Mutations in a minibinder designed against an N-acetyltransferase domain-containing protein from Pseudomonadota

Target sequence: MTIEYTLATTDDLPRVLEIYNQTIACRYITSDLAPVSMADRQEWFDSHLNDDKHPIWVVKTDEKVVGWCSFSVFYGRVAYAQTVEVSIYLDSQYQQKGLGSQVIEFLKSQMSTRGIKTLLAFIFKGNQPSINCFLKNGFEIWGDLPNIADMQTHHESLCILGYHAKS

Starting binder sequence: SIEDLFADESAEMRATVRAFLEAVRTDPNGPEARRLLRRLKRLAREADDDGDNGNAEFAVHILAKVLQKMGYMDLLNEFYQ

Backbone model:
Amino acid sequence: MTIEYTLATTDDLPRVLEIYNQTIACRYITSDLAPVSMADRQEWFDSHLNDDKHPIWVVKTDEKVVGWCSFSVFYGRVAYAQTVEVSIYLDSQYQQKGLGSQVIEFLKSQMSTRGIKTLLAFIFKGNQPSINCFLKNGFEIWGDLPNIADMQTHHESLCILGYHAKS
Amino acid sequence: SIEDLFADESAEMRATVRAFLEAVRTDPNGPEARRLLRRLKRLAREADDDGDNGNAEFAVHILAKVLQKMGYMDLLNEFYQ
Repeated sequence: MTIEYTLATTDDLPRVLEIYNQTIACRYITSDLAPVSMADRQEWFDSHLNDDKHPIWVVKTDEKVVGWCSFSVFYGRVAYAQTVEVSIYLDSQYQQKGLGSQVIEFLKSQMSTRGIKTLLAFIFKGNQPSINCFLKNGFEIWGDLPNIADMQTHHESLCILGYHAKS
Repeated sequence: SIEDLFADESAEMRATVRAFLEAVRTDPNGPEARRLLRRLKRLAREADDDGDNGNAEFAVHILAKVLQKMGYMDLLNEFYQ
């Protein structure tokens, strides 16, 4: 599978939200949570498009957008300027096909040109396939926030995974 | 619980966290939830600037992160501003 990564543009927002909304449906939150709309997310999207340190990329195969990934601010103080959160979202038809590992390696490849030294991923413990994918690709468990999220049917724990760039 | 992140903070901040969580439960994209989040961010910055080592802003950041992962992504526009 040939994979291409391009910086997202405004025209990508509808597809970015479509893929994101697939992941909401798979979460432990009740069905009362409404899908995120274009109007709700335009400002968020534009902030990434205008920030070279925290981009959104679309993930393409055969010129089709099948996923997206991003660097986001971890914490807004200058001491953390070299630390970002990573997020990866894949279309449901492209999950479990090794694409997650390729995207993680791509994100690592983008660290040095942007002055990033540390990647963090925040993943609910119930999402074991995602956690295992990050562990397989050189991330380590750095933290655990036990029972921090009230999913209405249970309390869910949030796992914090970390990766340091090689100097 | 998520409120435990704020156990060592002021009574005002703890009450604001509770009000915020209730507002999110009622209408996560509503003006009350957005107002309370902005208030939390201000209170946390003030608390940390008053000479303590930086726990309040980090706790608010973790709260926002949890809500984002639960699917309340819209609230976080205010966070990235």

All structures and effects on binding described here are computed rather than measured, and they may be mistaken.

Design 1 applies E57->D + M73->Q to the starting binder, which is the initial baseline, and computed binding is essentially unchanged. In binder helix 4, the shorter D57 keeps the salt bridge to target R77 and hydrogen-bonds to target Y75, where E57 packed against it. At the start of helix 5, M73 lay against target Y20, R41 and W44 and made a backbone hydrogen bond to R41, whereas Q73 retains only the packing on R41. The methionine's broader contact appears dispensable here, although the two mutations could offset each other. Neither is kept.

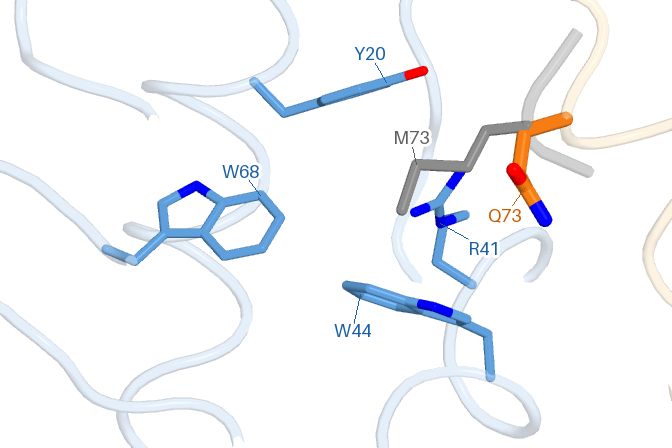
M73->Q near target Y20, R41, W44 and W68, with the old side chain in gray, the new one in orange and target residues in blue. Each close-up shows one of several predicted models, with close polar atoms joined by dashes; the discussion ignores those that don't recur across predictions.

Design 2 makes M73->P alone and is predicted to bind about as well as the baseline. Proline rests against target Y20 and R41, giving up the W44 contact and the backbone hydrogen bond. Its ring is usually well tolerated in the first turn of a helix, which may make up for those losses. The baseline stays as it is.

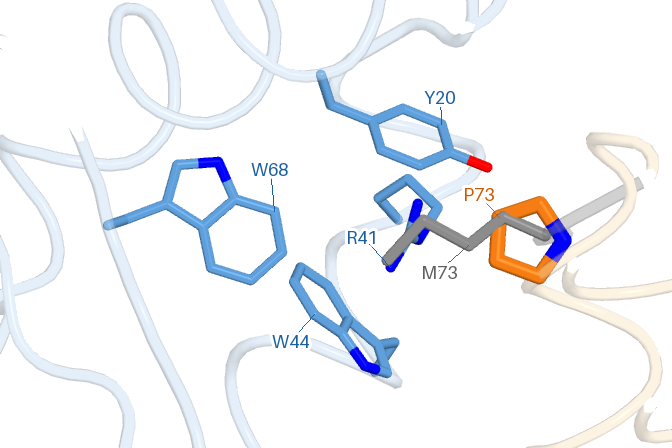
M73->P with target Y20, R41, W44 and W68.

In design 3, N77->I has no appreciable effect on predicted binding. Binder N77, in helix 5, packed on target W44 and hydrogen-bonded to its backbone, while isoleucine makes no lasting contact with the target. The asparagine therefore seems to contribute little, and the mutation is not carried forward.

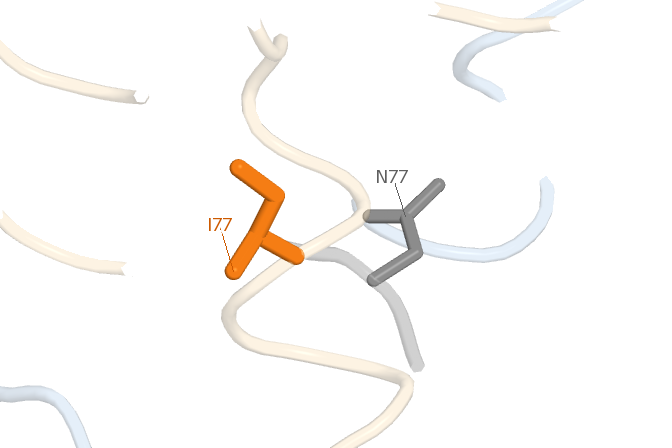
N77->I, with the old binder laid onto the new pose and no target residue near enough to be drawn.

Design 4 combines H61->F + D74->N, and computed binding goes up. Binder H61, in helix 4, packed on target F74 and Y75 and hydrogen-bonded to the F74 backbone. Phenylalanine cannot make that bond but offers a larger, nonpolar ring to the same aromatic pair, and binder F79 and Y80 now also pack on Y75. In helix 5, binder D74 formed a salt bridge with target R41 but sat close to the like-charged target D40. Neutral N74 only grazes these residues, shedding both the attraction and the repulsion. Better aromatic packing and relief of the charge conflict are both plausible causes, and this design cannot separate them. It becomes the baseline.

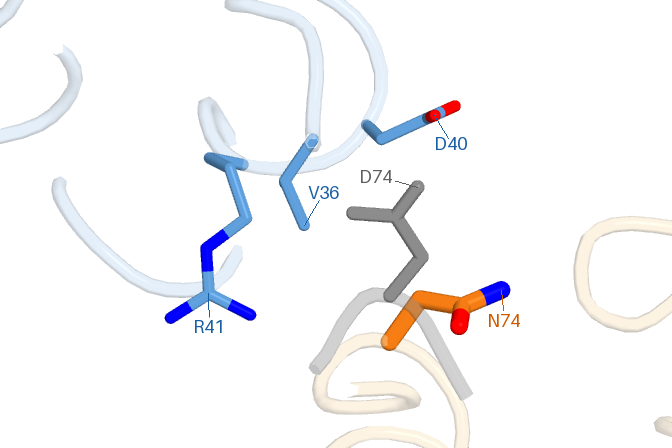
D74->N beside target V36, D40 and R41.

Design 5 makes M73->P on this new baseline, where it is predicted to improve binding. Methionine packed on target Y20, R41 and W44, but proline touches only R41, and binder K65 stops packing on target E85. The contacts thus do not explain the gain. Proline may steady the start of helix 5 in a way that pays off only alongside F61 or the adjacent N74, which would fit its neutral result in design 2. P73 is carried forward.

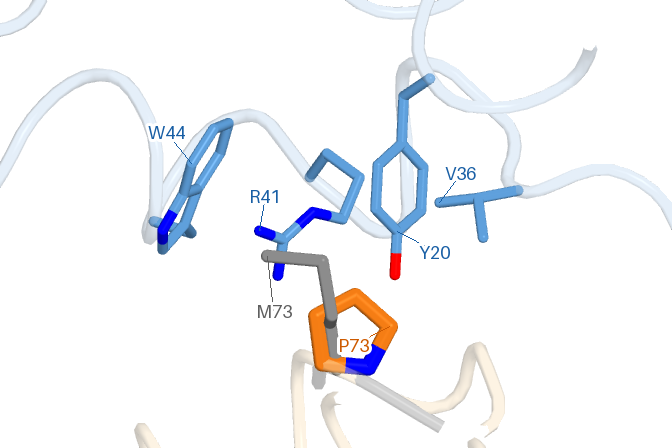
M73->P with target Y20, V36, R41 and W44.

With F61->A + F79->L, design 6 is predicted to bind far more weakly. Binder A61 still touches target Y75 but no longer reaches F74, and L79, in helix 5, loses the contact that phenylalanine made with Y75. The binder shifts on the target, and its Y80 loses its hydrogen bonds to the backbone of target V73 and Y75. New contacts, including a salt bridge from binder D49 to target R77, do not compensate. The aromatic cluster around target Y75 probably anchors the pose, though the share of each phenylalanine is unknown. Both are retained in the baseline.

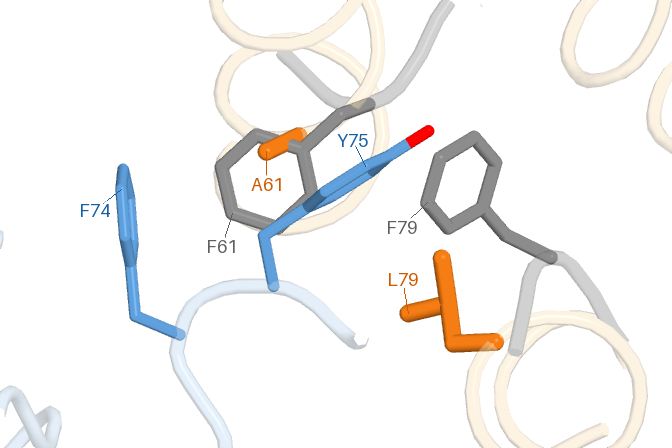
F61->A + F79->L facing target F74 and Y75.

Design 7 introduces P73->E, and computed binding goes down. Locally the glutamate looks well placed: where proline only packed on target R41, it forms a salt bridge with R41, hydrogen-bonds to target Y20 and packs on Y20 and V36. Further along helix 5, however, binder N77 leaves target W44 for a hydrogen bond to R41, binder F79 comes off target Y75, and binder Y80 loses its bond to the target V73 backbone. The added polar contacts seem to come at the expense of how the whole helix sits. Proline stays.

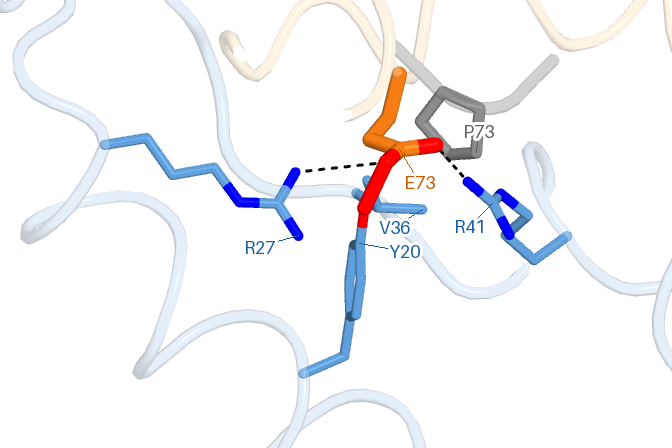
P73->E among target Y20, R27, V36 and R41.

The N77->Y mutation of design 8 is predicted to make the binder bind more tightly. Asparagine packed only on target W44, whereas tyrosine covers both W44 and the neighboring E43 on the same target helix. Since isoleucine made no steady contact and brought no gain on the starting baseline, the benefit probably comes from the reach and flat face of the ring more than from hydrophobicity alone. Y77 joins the baseline.

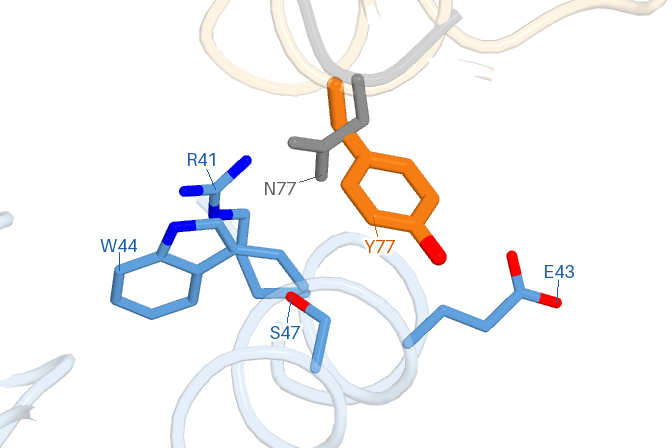
N77->Y with target R41, E43, W44 and S47.

Design 9 carries N29->F + M70->Y, a pair predicted to impair binding. Binder position 29, in a loop that made no steady contact through this residue, now packs on target V36 and D40. In helix 4, Y70 keeps the methionine's contacts with target F124, A149 and M151 and adds a hydrogen bond to the D150 backbone. Although other contacts also appear, binder L5 and V66 both lose target I148, and binder N74 loses a hydrogen bond it makes to target R41 in the baseline. The rigid tyrosine may fit less easily than methionine, or F29 may disturb the binder's seating. Neither is kept.

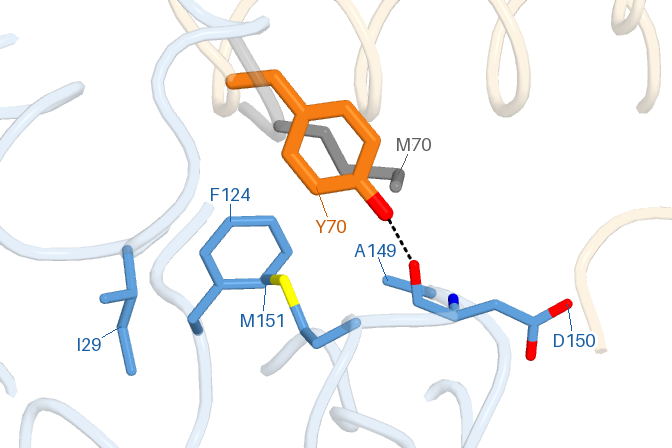
M70->Y with target I29, F124, A149, D150 and M151.

For design 10, N29->L + Y80->F, computed binding also goes down. Binder L29 gains a contact with target D40. Near the end of helix 5, F80 still packs on target V73, Y75 and G76, but without the hydroxyl it loses the hydrogen bonds to the V73 and Y75 backbone. That loss is a likely cause. However, this design and design 9 both put a hydrophobic side chain against the charged D40 and both lose the bond from binder N74 to target R41, so position 29 may share the responsibility. The baseline is unchanged.

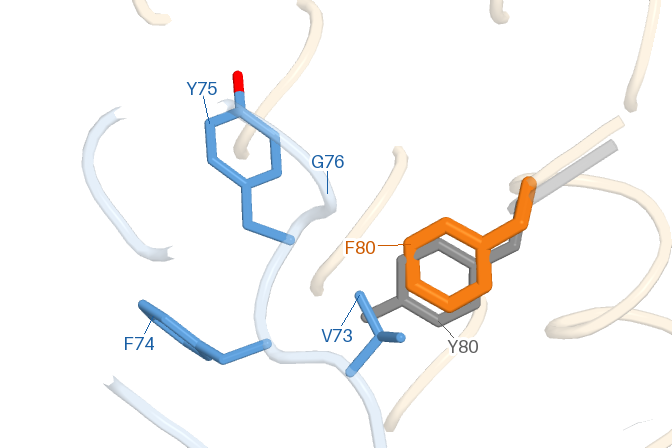
Y80->F beside target V73, F74, Y75 and G76.

Design 11 restores the starting residue with P73->M and is predicted to bind more weakly. Proline in this baseline packs on target V36 and R41, while methionine touches only R41. Together with designs 5 and 7, this suggests that once F61 and N74 are present, a compact, rigid residue suits the start of helix 5 better than a long, flexible one. P73 remains.

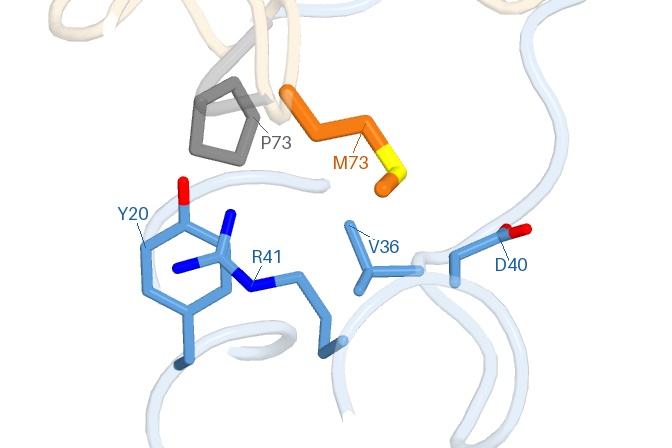
P73->M with target Y20, V36, D40 and R41.

In design 12, S1->G + Y72->A raises computed binding. The binder's first residue only brushes target N147, I148 and H155, whether it is serine or glycine. In the loop between helices 4 and 5, Y72 packed on target L33, and A72 merely skims target I29. Binder K69 also loses its salt bridge with target E85 and its packing on target F122. These contacts offer no clear reason for the gain; removing a bulky ring may let the loop settle more easily, but neither mutation is tested alone. Both enter the baseline.

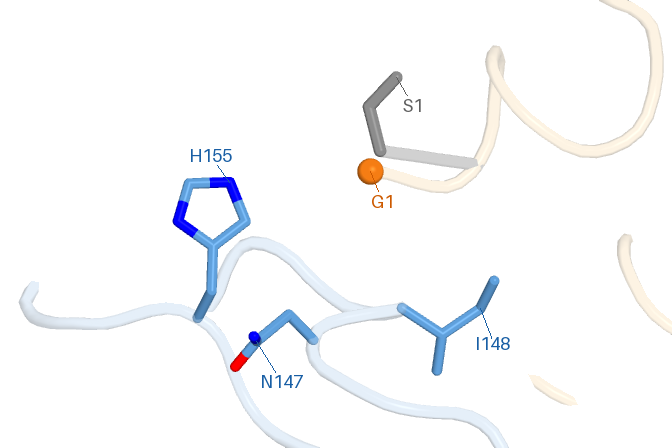
S1->G near target N147, I148 and H155.

Design 13 makes K69->P, and computed binding goes down sharply. Binder K69, late in helix 4, hydrogen-bonded to the backbone of target F122 and packed on F124. Proline keeps only the packing. Nearby, binder M70 loses target I29, binder P73 loses target Y20, and binder N74 trades its bond to target R41 for one to the D40 backbone. Unlike position 73, this site lies well past the first turn of its helix, so proline probably distorts the backbone as well as removing the lysine's hydrogen bond. K69 is retained.

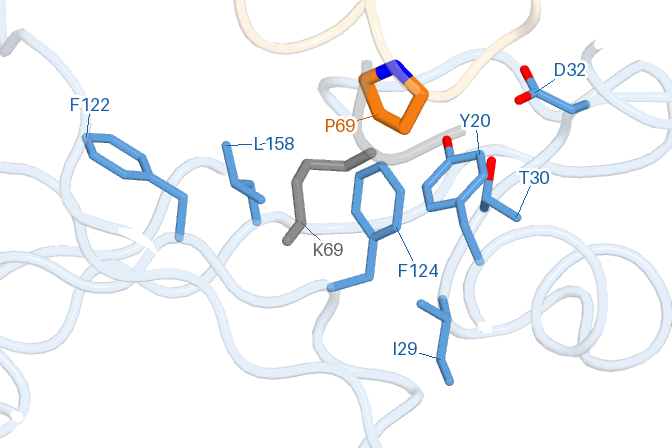
K69->P surrounded by target Y20, I29, T30, F122, F124 and L158.

A11->P, in design 14, leaves predicted binding about where it was. The position lies in binder helix 2 and makes no persistent target contact with either residue. Binder K69 regains its packing on target F122, to no evident benefit, and the mutation is not adopted.

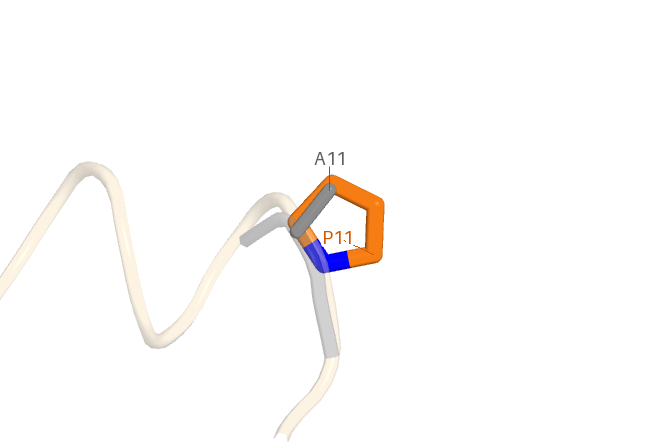
A11->P, with no target residue close enough to be drawn.

Design 15, P31->E + Q68->E, is predicted to bind much like the baseline. Binder position 31, in helix 3, stays clear of the target. In helix 4, Q68 lay at the edge of contact with target Y20 and E85, and E68 now places a negative charge near E85. Binder K69 meanwhile recovers its salt bridge with E85 and its packing on target F122, so repulsion and attraction may roughly cancel. Neither mutation is kept.

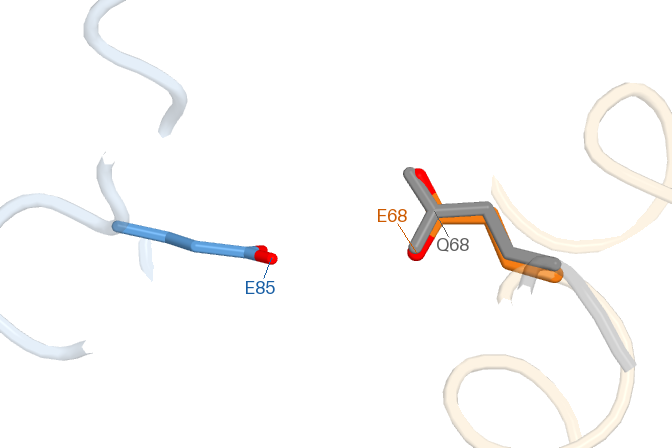
Q68->E near target E85.

Design 16 pairs E46->R + Q68->E, and computed binding again holds level. Binder position 46, in helix 3, has no steady target contact with either charge. E68 sits near target E85 as before, and binder K69 regains the same contacts. The matching result with a different accompanying mutation suggests that E68 is tolerated but unhelpful, and the baseline stands.

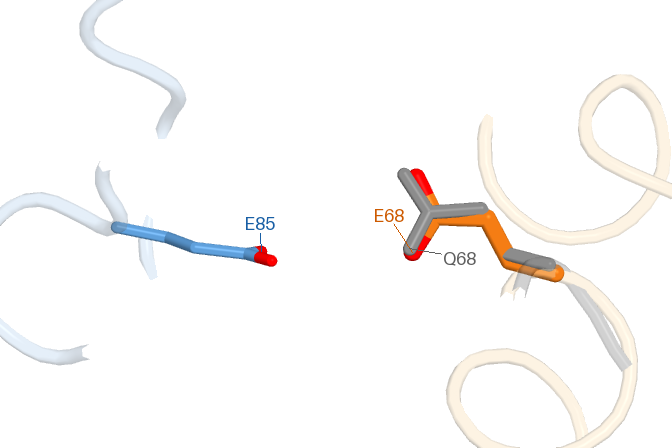
Q68->E alongside target E85.

The best design overall is design 12, which carries S1->G + H61->F + Y72->A + M73->P + D74->N + N77->Y. It is predicted to bind far more tightly than the starting binder, and its interface is modelled with confidence.

Final binder sequence: GIEDLFADESAEMRATVRAFLEAVRTDPNGPEARRLLRRLKRLAREADDDGDNGNAEFAVFILAKVLQKMGAPNLLYEFYQ

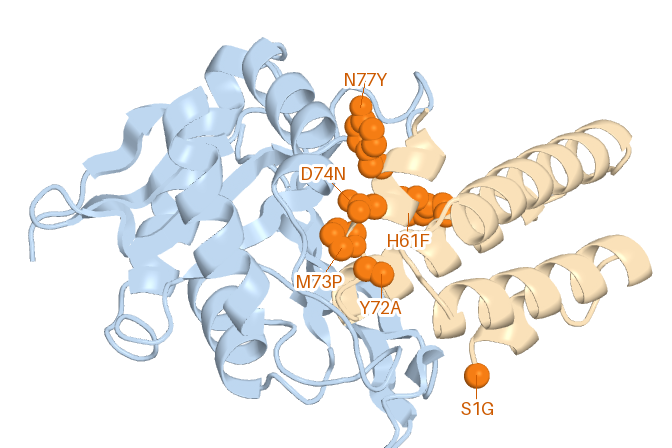
The whole final complex, with the target in pale blue, the binder in pale orange and side chains that differ from the start as orange spheres.

The predictions favor a binder whose helices 4 and 5 gather aromatic side chains around target F74 and Y75. Binder F58, F61, F79 and Y80 fill this role, with the Y80 hydroxyl bonding to the target backbone and an acidic residue at 57 pairing with target R77. Nonpolar binder I2, L5, I62, V66 and M70 cover the patch formed by target F124, L145, I148, A149 and M151, although only M70 among them is varied here. Between these regions, binder K65 pairs with target E85 and K69 bonds to the F122 backbone. Facing the target helix from D40 to W44, the favored combination is proline at 73, neutral asparagine at 74 and tyrosine at 77, preceded by a small residue at 72; the support for positions 61, 72 and 74 comes only from paired mutations.

The predictions argue most strongly against removing the rings at binder positions 61 and 79 together and against proline at 69. They also disfavor replacing P73 with glutamate or methionine, and a hydrophobic residue at 29 combined with either tyrosine at 70 or loss of the Y80 hydroxyl. Mutations away from the interface, at 11, 31 and 46, bring no predicted gain, and an added hydrogen bond or salt bridge is no assurance of one when the surrounding packing suffers.